# Redesigning a minibinder against a GNAT family toxin

An arginine stood out on this site: it sat on a β-strand with backbone available for pairing, and offered both a positive charge and a long aliphatic stem. It belonged to the target, the toxin component of a GNAT family toxin-antitoxin system from Actinomycetes.

Target sequence: MADGSLLVWVCRDPESAGGIVGTVSLALARKPNGRHRADLIKLAVHRAARGRGLARALPATAEAAARASGVTLLMLDTATGSQAERVYLADGWTRYGIVPDYAADPGGSLEDCSFFYKQLTDASG

Starting binder, 69 residues: MKIFGYELIPLFAVEDDEDEWELTWKKLGLSPEEIEFQKKIVREWVEFLKKMEKEAEEISSSDFSFTIN

Predicted complex (target, then binder):
């Protein structure tokens, strides 16, 4: 996967006609000087499936795949002050900046985003 | 693979449209049957993302639908 590939995982409920209840994506960088890093994006867990650990298990799945692909640095951003931000801070991510008015929420209001990185320098094999 | 009773299904995709995803799957050596399954799941995934985004818009007046990146 050398050309900015997107890796996607979905969680499907085999007992539900509706199917997917969660997802996460890993966007691999394409530029020569950035091939060691990737962005964790599009993490979503349906309300009906929340509280079962998917919001931690899905990023962990993407992280494991990033390690297997030779990625040593993960990046993400999330709304400042959100529950997700608190989870990332507790889960070994480092916040390196807050950008005001970075993203629009569904209602069109601008919100600040916190930017995080996580180094994947674990050599346990 | 299963996680908490749900099926965890990997999709291999390029960011753009579905046709580029099929080319990637062929390069990875997926069989025609595997490619057809990937197409089915990708369509479901796209509909899920649209649903999550739409639900956020419908609830956004007071609450937070972006708890997930």
């Amino acid at each position: 996967m050398a050309d900015g590939s997107l890796l996607v995982w979905v969680c499907r409920d085999p007992e539900s006609a509706g199917g997917i209840v969660g997802t996460v994506s890993l966007a691999l960088a394409r530029k020569p000087n950035g091939r060691h890093r990737a962005d964790l994006i599009k993490l979503a867990v349906h309300r009906a499936a929340r509280g079962r650990g998917l919001a931690r298990a899905l990023p962990a799945t993407a992280e494991a795949a990033a390690r297997a692909s030779g990625v040593t640095l993960l990046m993400l951003d999330t709304a400042t002050g959100s529950q997700a931000e608190r989870v990332y801070l507790a889960d070994g991510w480092t916040r390196y900046g807050i950008v005001p008015d970075y993203a629009a929420d569904p209602g069109g209001s601008l919100e600040d985003c916190s930017f995080f990185y996580k180094q994947l320098t674990d050599a346990s094999g | 693979m299963k996680i908490f009773g749900y099926e965890l299904i990997p999709l291999f995709a390029v960011e753009d449209d579905e046709d580029e995803w099929e080319l990637t799957w062929k390069k990875l050596g997926l069989s025609p049957e595997e490619i057809e399954f990937q197409k089915k799941i990708v369509r479901e995934w796209v509909e899920f993302l649209k649903k999550m985004e739409k639900e956020a818009e419908e609830i956004s007046s007071s609450d937070f639908s972006f708890t997930i990146n």

All structures and binding outcomes here were computed, not measured.

At the start, the binder's second strand and the following loop paired with the target backbone from Leu6 to that arginine, Arg12. The binder's second helix lay alongside, with its Glu44 forming a salt bridge to target Arg12 and its Trp45 and Phe48 covering the target's sheet. Each design mutated the best binder so far, which I call the template.

## Design 1

Tyr6 to Lys, Glu15 to Pro, Phe66 to Tyr and Ile68 to Leu were together likely neutral for binding, relative to the template. On the second strand, Lys6 still touched target Asp13 and Val21, but gave up Leu54 and brought its charge near target Arg52. The loop mutations made little contact. The binder shifted and its Val14 gained a backbone hydrogen bond to target Leu6, which may have offset the losses. I kept the template.

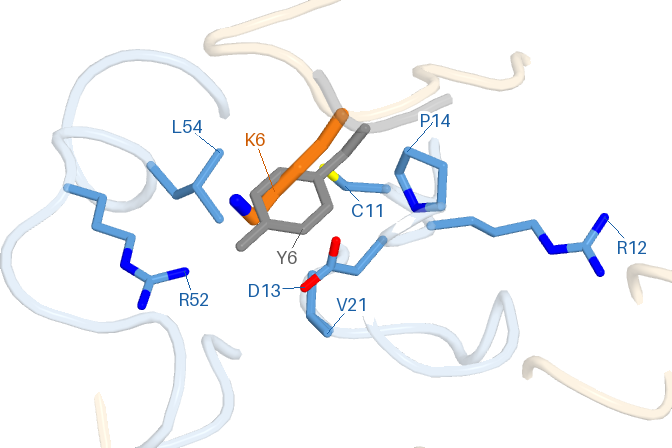
Tyr6 to Lys, with the old side chain gray, the new one orange, and target residues including Asp13, Val21 and Arg52 blue. Here and below, any dashes link polar atoms that lie close in one sampled model; the discussion ignores those that don't recur across predictions.

## Design 2

According to the structural model, Tyr6 to His, Met52 to Leu, Phe66 to Val and Asn69 to Ser decreased binding. Binder Tyr6 had rested against target Val21, Arg52 and Leu54, and binder Met52 against target His46. Either fit may have suffered, but the variant could not be placed reliably, so the cause stayed unclear. It was dropped.

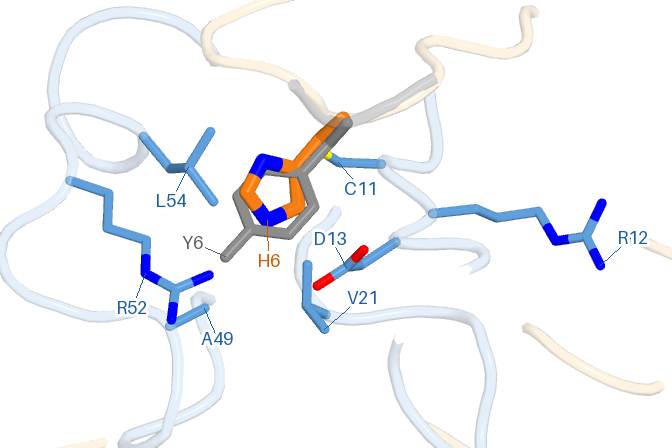
Tyr6 to His beside target Arg12, Val21, Arg52 and Leu54.

## Design 3

After Ile9 to Met and Glu15 to Met, predicted affinity was level with the template, which stayed. Met9 preserved the strand's backbone bond to target Val10 and its packing against target Val10 and Arg12, suggesting that another hydrophobic side chain could do the same job. In the loop, Met15 only grazed the target.

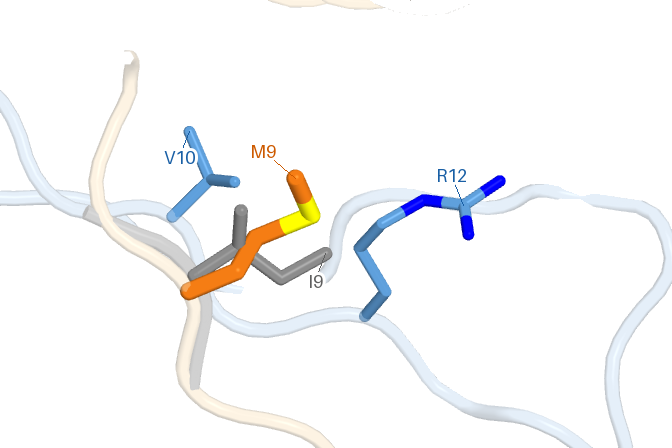
Ile9 to Met beside target Val10 and Arg12.

## Design 4

For Tyr6 to Leu, Ala13 to Pro, Asp16 to Lys and Ser65 to Ile, the predicted call was: much better. The binder shifted, and its Leu6 settled against target Cys11, Val21 and Leu54, a nonpolar patch suited to an aliphatic side chain. Pro13, which has no amide hydrogen to donate, packed against target Leu7, while binder Val14 took over the backbone bond to target Leu6.

In the binder's tail, Ile65 gained a backbone bond to target Leu43; Lys16, in the earlier loop, hardly engaged. No single mutation could be credited, and all four went into the new template.

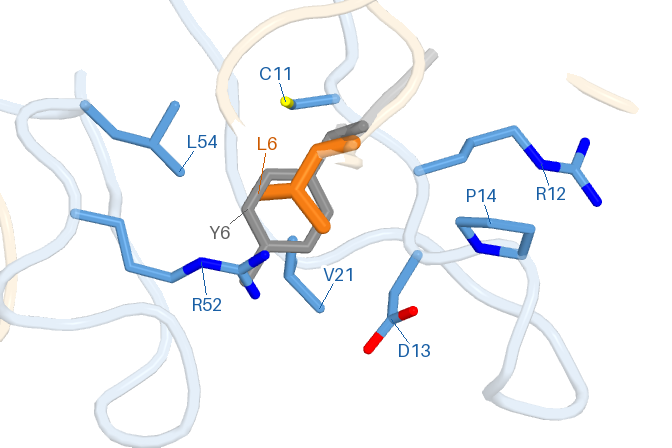
Tyr6 to Leu among target Cys11, Asp13, Val21, Arg52 and Leu54.

## Design 5

Ile59 to Val with Phe66 to Met was likely neutral for binding. Binder position 66 exchanged packing against target Ala44 for a backbone hydrogen bond to target Thr78, and binder Thr67 found the backbone of target Lys42 and Leu43. Val59 only brushed target Arg47. These new tail contacts brought no clear advantage, and neither mutation was kept.

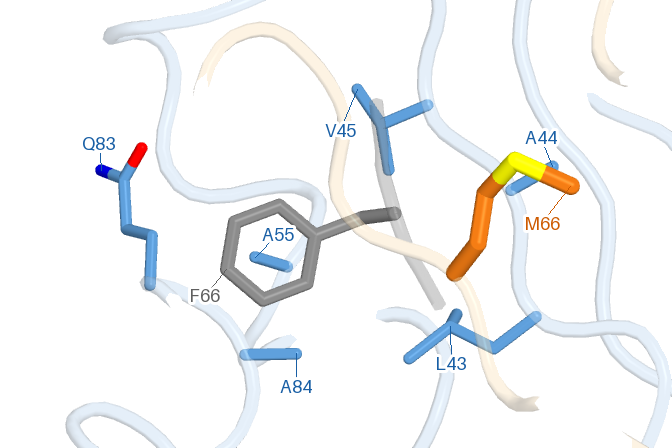
Phe66 to Met near target Leu43, Ala44, Val45 and Ala84.

## Design 6

In the model, Leu6 to Arg, Leu8 to His, Val14 to Phe and Leu49 to Arg sharply decreased binding. No trustworthy pose emerged, leaving only the old contacts as clues. Binder Leu6 had sat by target Arg52 and binder Leu49 by target Lys42, so both arginines risked repulsion. His8 and Phe14 may also have disturbed packing on target Trp9 and Val8, respectively. The template stood.

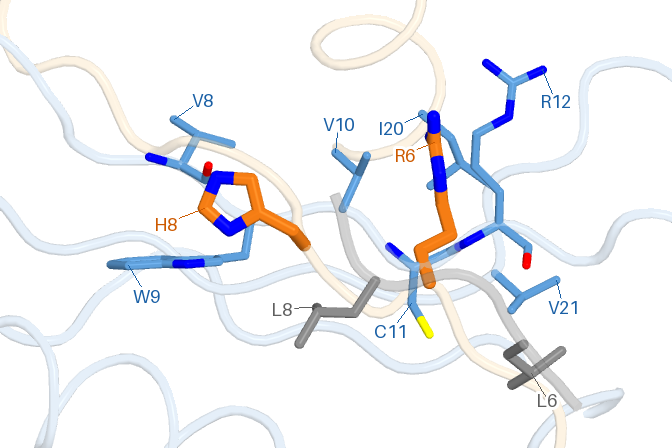
Leu6 to Arg and Leu8 to His, laid onto the template's pose near target Trp9, Cys11 and Val21.

## Design 7

After Glu44 to Arg and Ile59 to Val, the binder showed a large predicted loss in affinity and was set aside. It had no dependable placement. Ile59 had lacked a steady contact, and valine there had been tolerated in design 5, so suspicion fell on Arg44. It presumably turned the helix's salt bridge with target Arg12 into a meeting of positive charges.

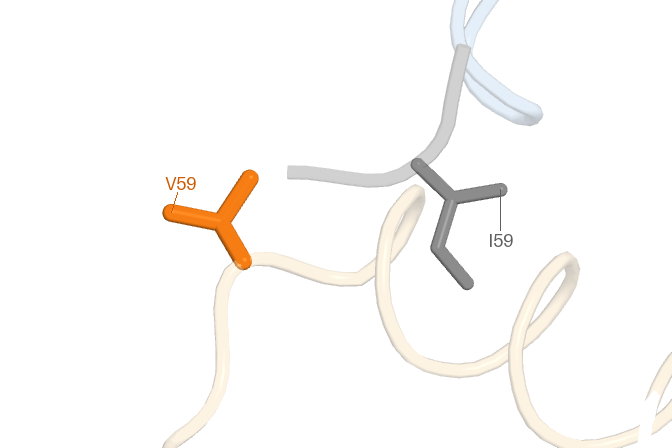
Ile59 to Val, laid onto the template's pose, with no target residue close enough to draw.

## Design 8

Glu53 to His with Ile65 to Val drew a computed call of no real difference. On the helix, His53 leaned more fully on target Pro106, while Val65 lost the tail's backbone bond to target Leu43. The effects may have cancelled, or both may have been small. The template was unchanged.

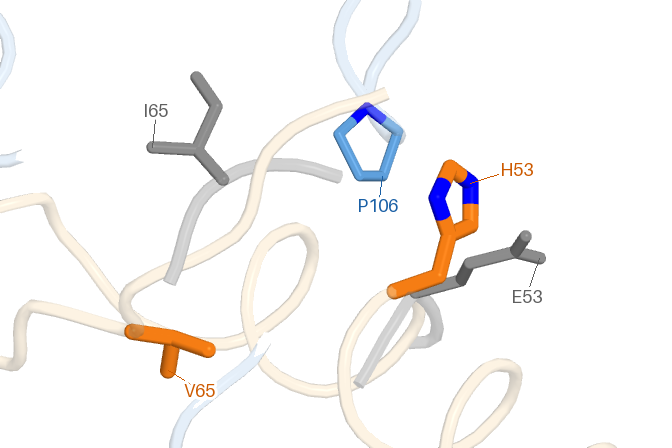
Ile65 to Val and Glu53 to His with target Pro106, the old binder laid onto the new pose.

## Design 9

Leu11 to Glu, Phe64 to Tyr, Phe66 to Tyr and Ile68 to Leu were likely detrimental to binding and were not kept. The three mutated tail residues gained backbone bonds to target Val45, Leu43 and Asp77. However, Glu11 lost leucine's backbone bond to target Val8 and its packing on target Val8 and Val10, ending up near the like charge of target Asp3 as the binder shifted. Damage to the strand pairing plausibly outweighed the tail's gains.

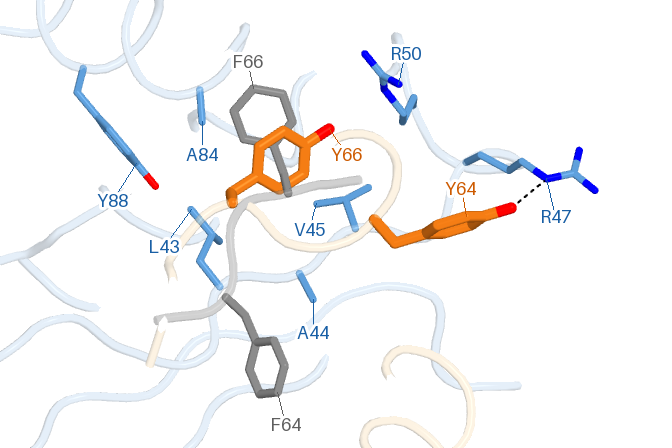
Phe66 to Tyr and Phe64 to Tyr near target Leu43, Val45, Arg47 and Tyr88.

## Design 10

According to the structural model, Glu15 to Pro with Phe66 to Tyr increased binding, and this became the template. Phe66 had rested on target Ala44, whereas Tyr66 nestled among target Leu43, Val45, Ala55 and Ala84, with backbone hydrogen bonding to target Thr78 and Tyr88. Such nonpolar surroundings suit an aromatic ring. Pro15 scarcely met target Ser5 but may have stiffened its loop.

Both mutations had appeared in design 1 without a net gain, so their value apparently depended on the rest of the sequence.

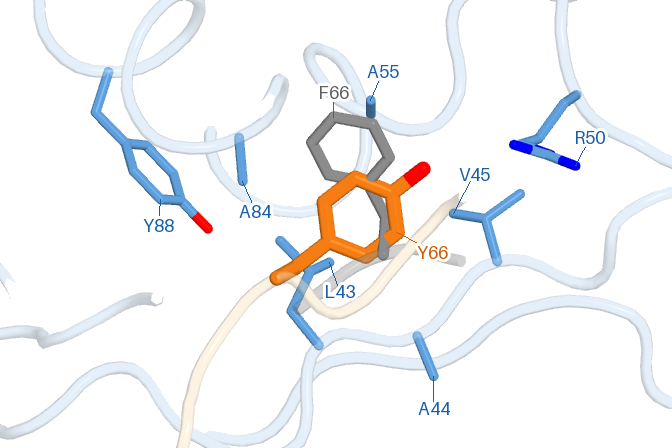
Phe66 to Tyr among target Leu43, Val45, Ala55, Ala84 and Tyr88.

## Design 11

After Leu49 to Tyr and Ile68 to Lys, expected affinity fell far below the template's. The contacts did not explain this well: Tyr49 added a hydrogen bond to the backbone of target Lys42, and Lys68 kept the backbone bond to target Asp77 while adding a salt bridge to target Glu111. Packing on target Ala103 did disappear, and crowding or partial burial of a charge might have been costly. Both mutations were discarded.

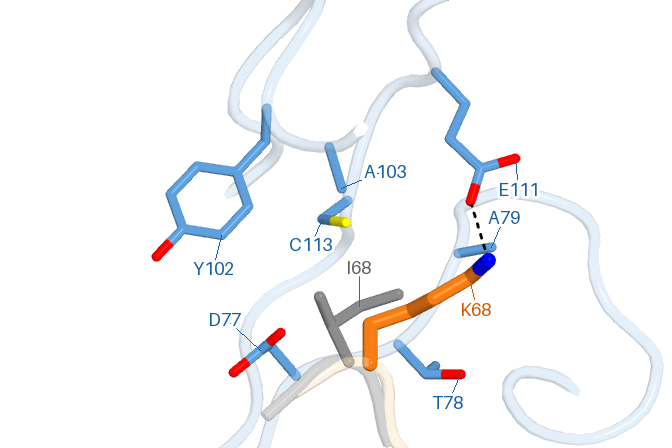
Ile68 to Lys near target Asp77, Ala103, Glu111 and Cys113.

## Design 12

For Phe4 to Asn with Leu49 to Tyr, the predicted call was: worse. In the binder's first loop, Asn4 hydrogen-bonded to target Arg52 but lost the ring's packing on target Arg52 and Gly53. Tyr49 again reached the backbone of target Lys42, and binder Val14 lost its bond to target Leu6. Tyr49 was suspect after two losses, although it was never tested alone. The template remained.

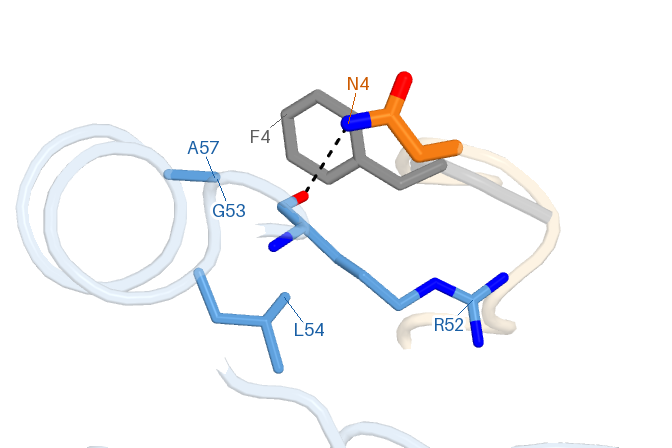
Phe4 to Asn beside target Arg52, Gly53, Leu54 and Ala57.

## Design 13

Ile9 to Phe with Tyr66 to Phe was likely neutral relative to the template and was not adopted. Phe9 held the same contacts with target Val10 and Arg12, as methionine had. Phe66 only skimmed target Ala44 and Val45, while binder Leu8 moved from target Trp9 to target Cys11 and Leu58. Either changes along the strand compensated, or Tyr66 mattered less than its contacts suggested.

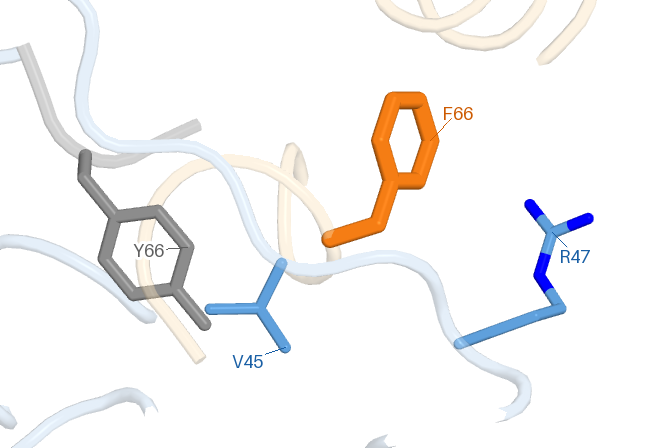
Tyr66 to Phe near target Val45 and Arg47, the old binder laid onto the new pose.

## Design 14

As modelled, Ile9 to Met, Pro10 to Lys, Glu44 to Arg and Ala56 to Val greatly decreased binding. The complex was too uncertain to read contacts from. Met9 had been tolerated earlier, whereas the charge reversal opposite target Arg12 echoed design 7. That made Arg44 the likeliest cause, without clearing Lys10 or Val56. None was carried forward.

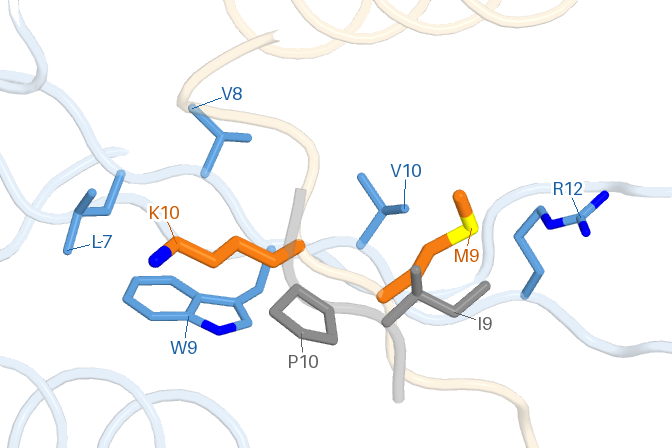
Ile9 to Met and Pro10 to Lys beside target Val8, Trp9, Val10 and Arg12.

## Design 15

After Leu6 to Phe and Lys16 to Leu, computed affinity roughly matched the template, which was retained. Phe6 covered much the same patch as leucine, including target Val21, Arg52 and Leu54, so a ring evidently fitted there too. Leu16 added a hydrophobic contact with target Leu6, without a net benefit.

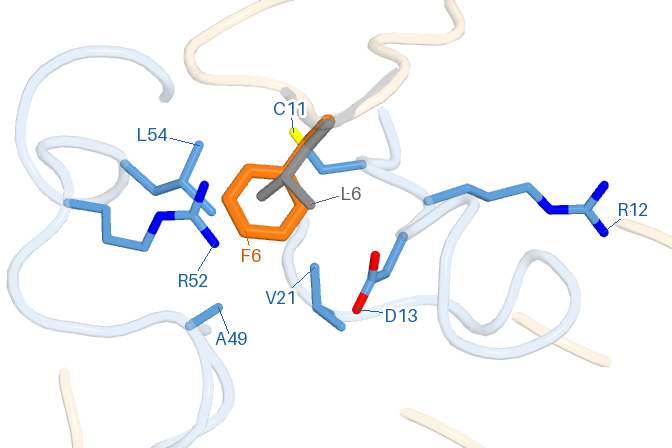
Leu6 to Phe among target Arg12, Val21, Ala49, Arg52 and Leu54.

## Design 16

Val14 to Ala with Glu44 to Pro drew a predicted call of much worse and was dropped. The model found no convincing arrangement. Proline removed the charge that had paired with target Arg12 and could also have distorted the binder's helix. Ala14, meanwhile, offered less side chain to target Val8. Their contributions could not be separated.

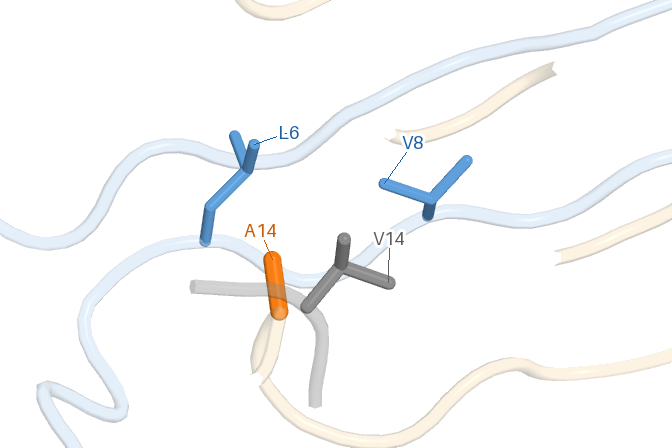
Val14 to Ala beside target Leu6 and Val8.

## Design 17

Leu11 to Tyr, Met52 to Gln, Asp63 to Pro and Asn69 to Leu were likely very detrimental to binding. The binder moved, and Tyr11 lost the backbone bond to target Val8. Gln52 lay against target Ala44 instead of His46. In the tail, Pro63 forfeited the salt bridge to target Arg50, and Leu69 the hydrogen bonds to target Lys42 and Asp77. Any of these could have contributed, and the template stayed.

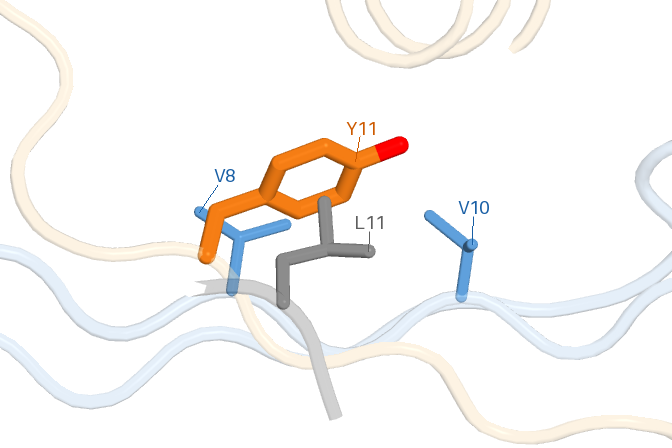
Leu11 to Tyr beside target Val8 and Val10.

## Design 18

According to the model, Phe4 to Thr, Glu7 to Gln, Ile9 to Arg and Leu11 to Tyr strongly decreased binding. The strand pairing slipped out of register: Thr4 now bonded to target Val10, formerly the partner of binder Ile9, and Arg9 landed near the like charge of target Arg30. This suggested that the original hydrophobic side chains had helped align the strands. The design was rejected.

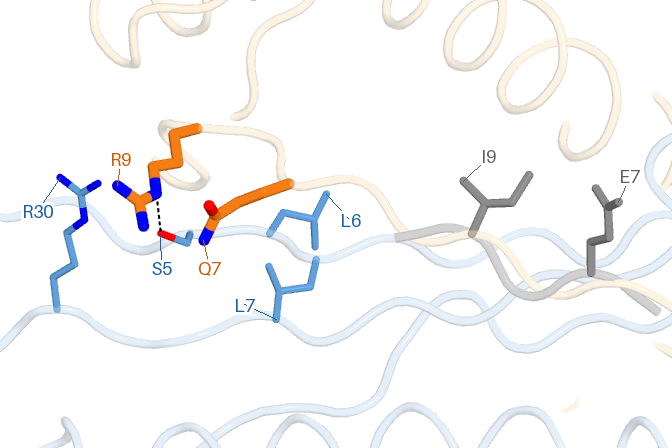
Ile9 to Arg and Glu7 to Gln near target Ser5, Leu7 and Arg30, the old binder laid onto the new pose.

## Design 19

After Leu6 to Lys, Pro10 to Val, Glu57 to Lys and Ile59 to Asn, predicted affinity dropped steeply, so the template was kept. Lys6 left target Val21 and Leu54 for target Thr61, and binder Glu7 switched its backbone pairing from target Arg12 to Val10. Binder Val10 met target Met1 and Leu7, while Lys57 loosened from target Pro106 and Asn59 stayed peripheral. Since Lys6 had been tolerated in design 1, the slip probably depended on its context, perhaps including the loss of binder Pro10.

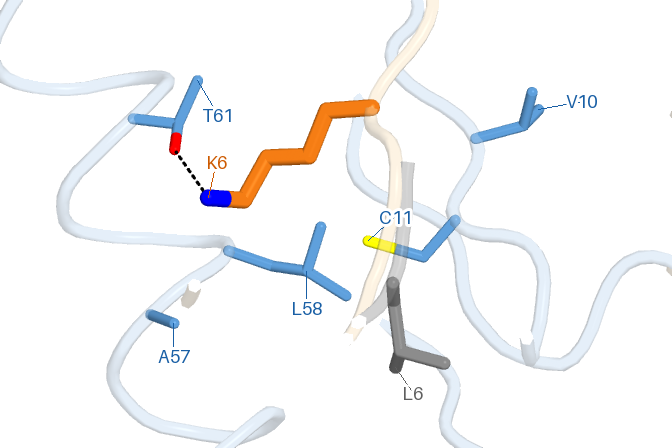
Leu6 to Lys near target Cys11, Leu58 and Thr61, the old binder laid onto the new pose.

## What the predictions favored

The best binder was design 10, predicted to bind far better than the start. It carried Tyr6 to Leu, Ala13 to Pro, Glu15 to Pro, Asp16 to Lys, Ser65 to Ile and Phe66 to Tyr.

Final sequence: MKIFGLELIPLFPVPKDEDEWELTWKKLGLSPEEIEFQKKIVREWVEFLKKMEKEAEEISSSDFIYTIN

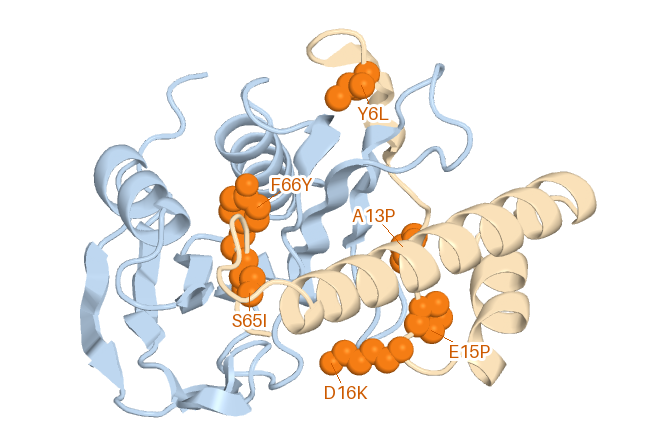
The whole final complex, with the target pale blue, the binder pale orange, and side chains that differ from the start as orange spheres.

The predictions favored a binder whose positions 7, 9, 11 and 14 paired with the backbone of target Arg12, Val10, Val8 and Leu6. Hydrophobic side chains accompanied that register: Phe at 4, Leu or Phe at 6, Leu at 8 and 11, and Ile, Met or Phe at 9.

On the binder's helix, they favored Glu44 opposite target Arg12, as every design that replaced it fared far worse. Binder Trp45 and Phe48 covered the target's sheet, although neither was varied. In the tail, the best model had Tyr66 in a nonpolar pocket, Ile68 against target Ala103 and Cys113, and polar links from Asp63 and Asn69 to target Arg50 and Asp77.

The changes to avoid were inferred from combined mutations: Arg or Pro at binder position 44, Glu or Tyr at 11, Arg or Tyr at 49, and several polar replacements at once along the pairing strand. Extra hydrogen bonds or salt bridges elsewhere did not guarantee a better prediction.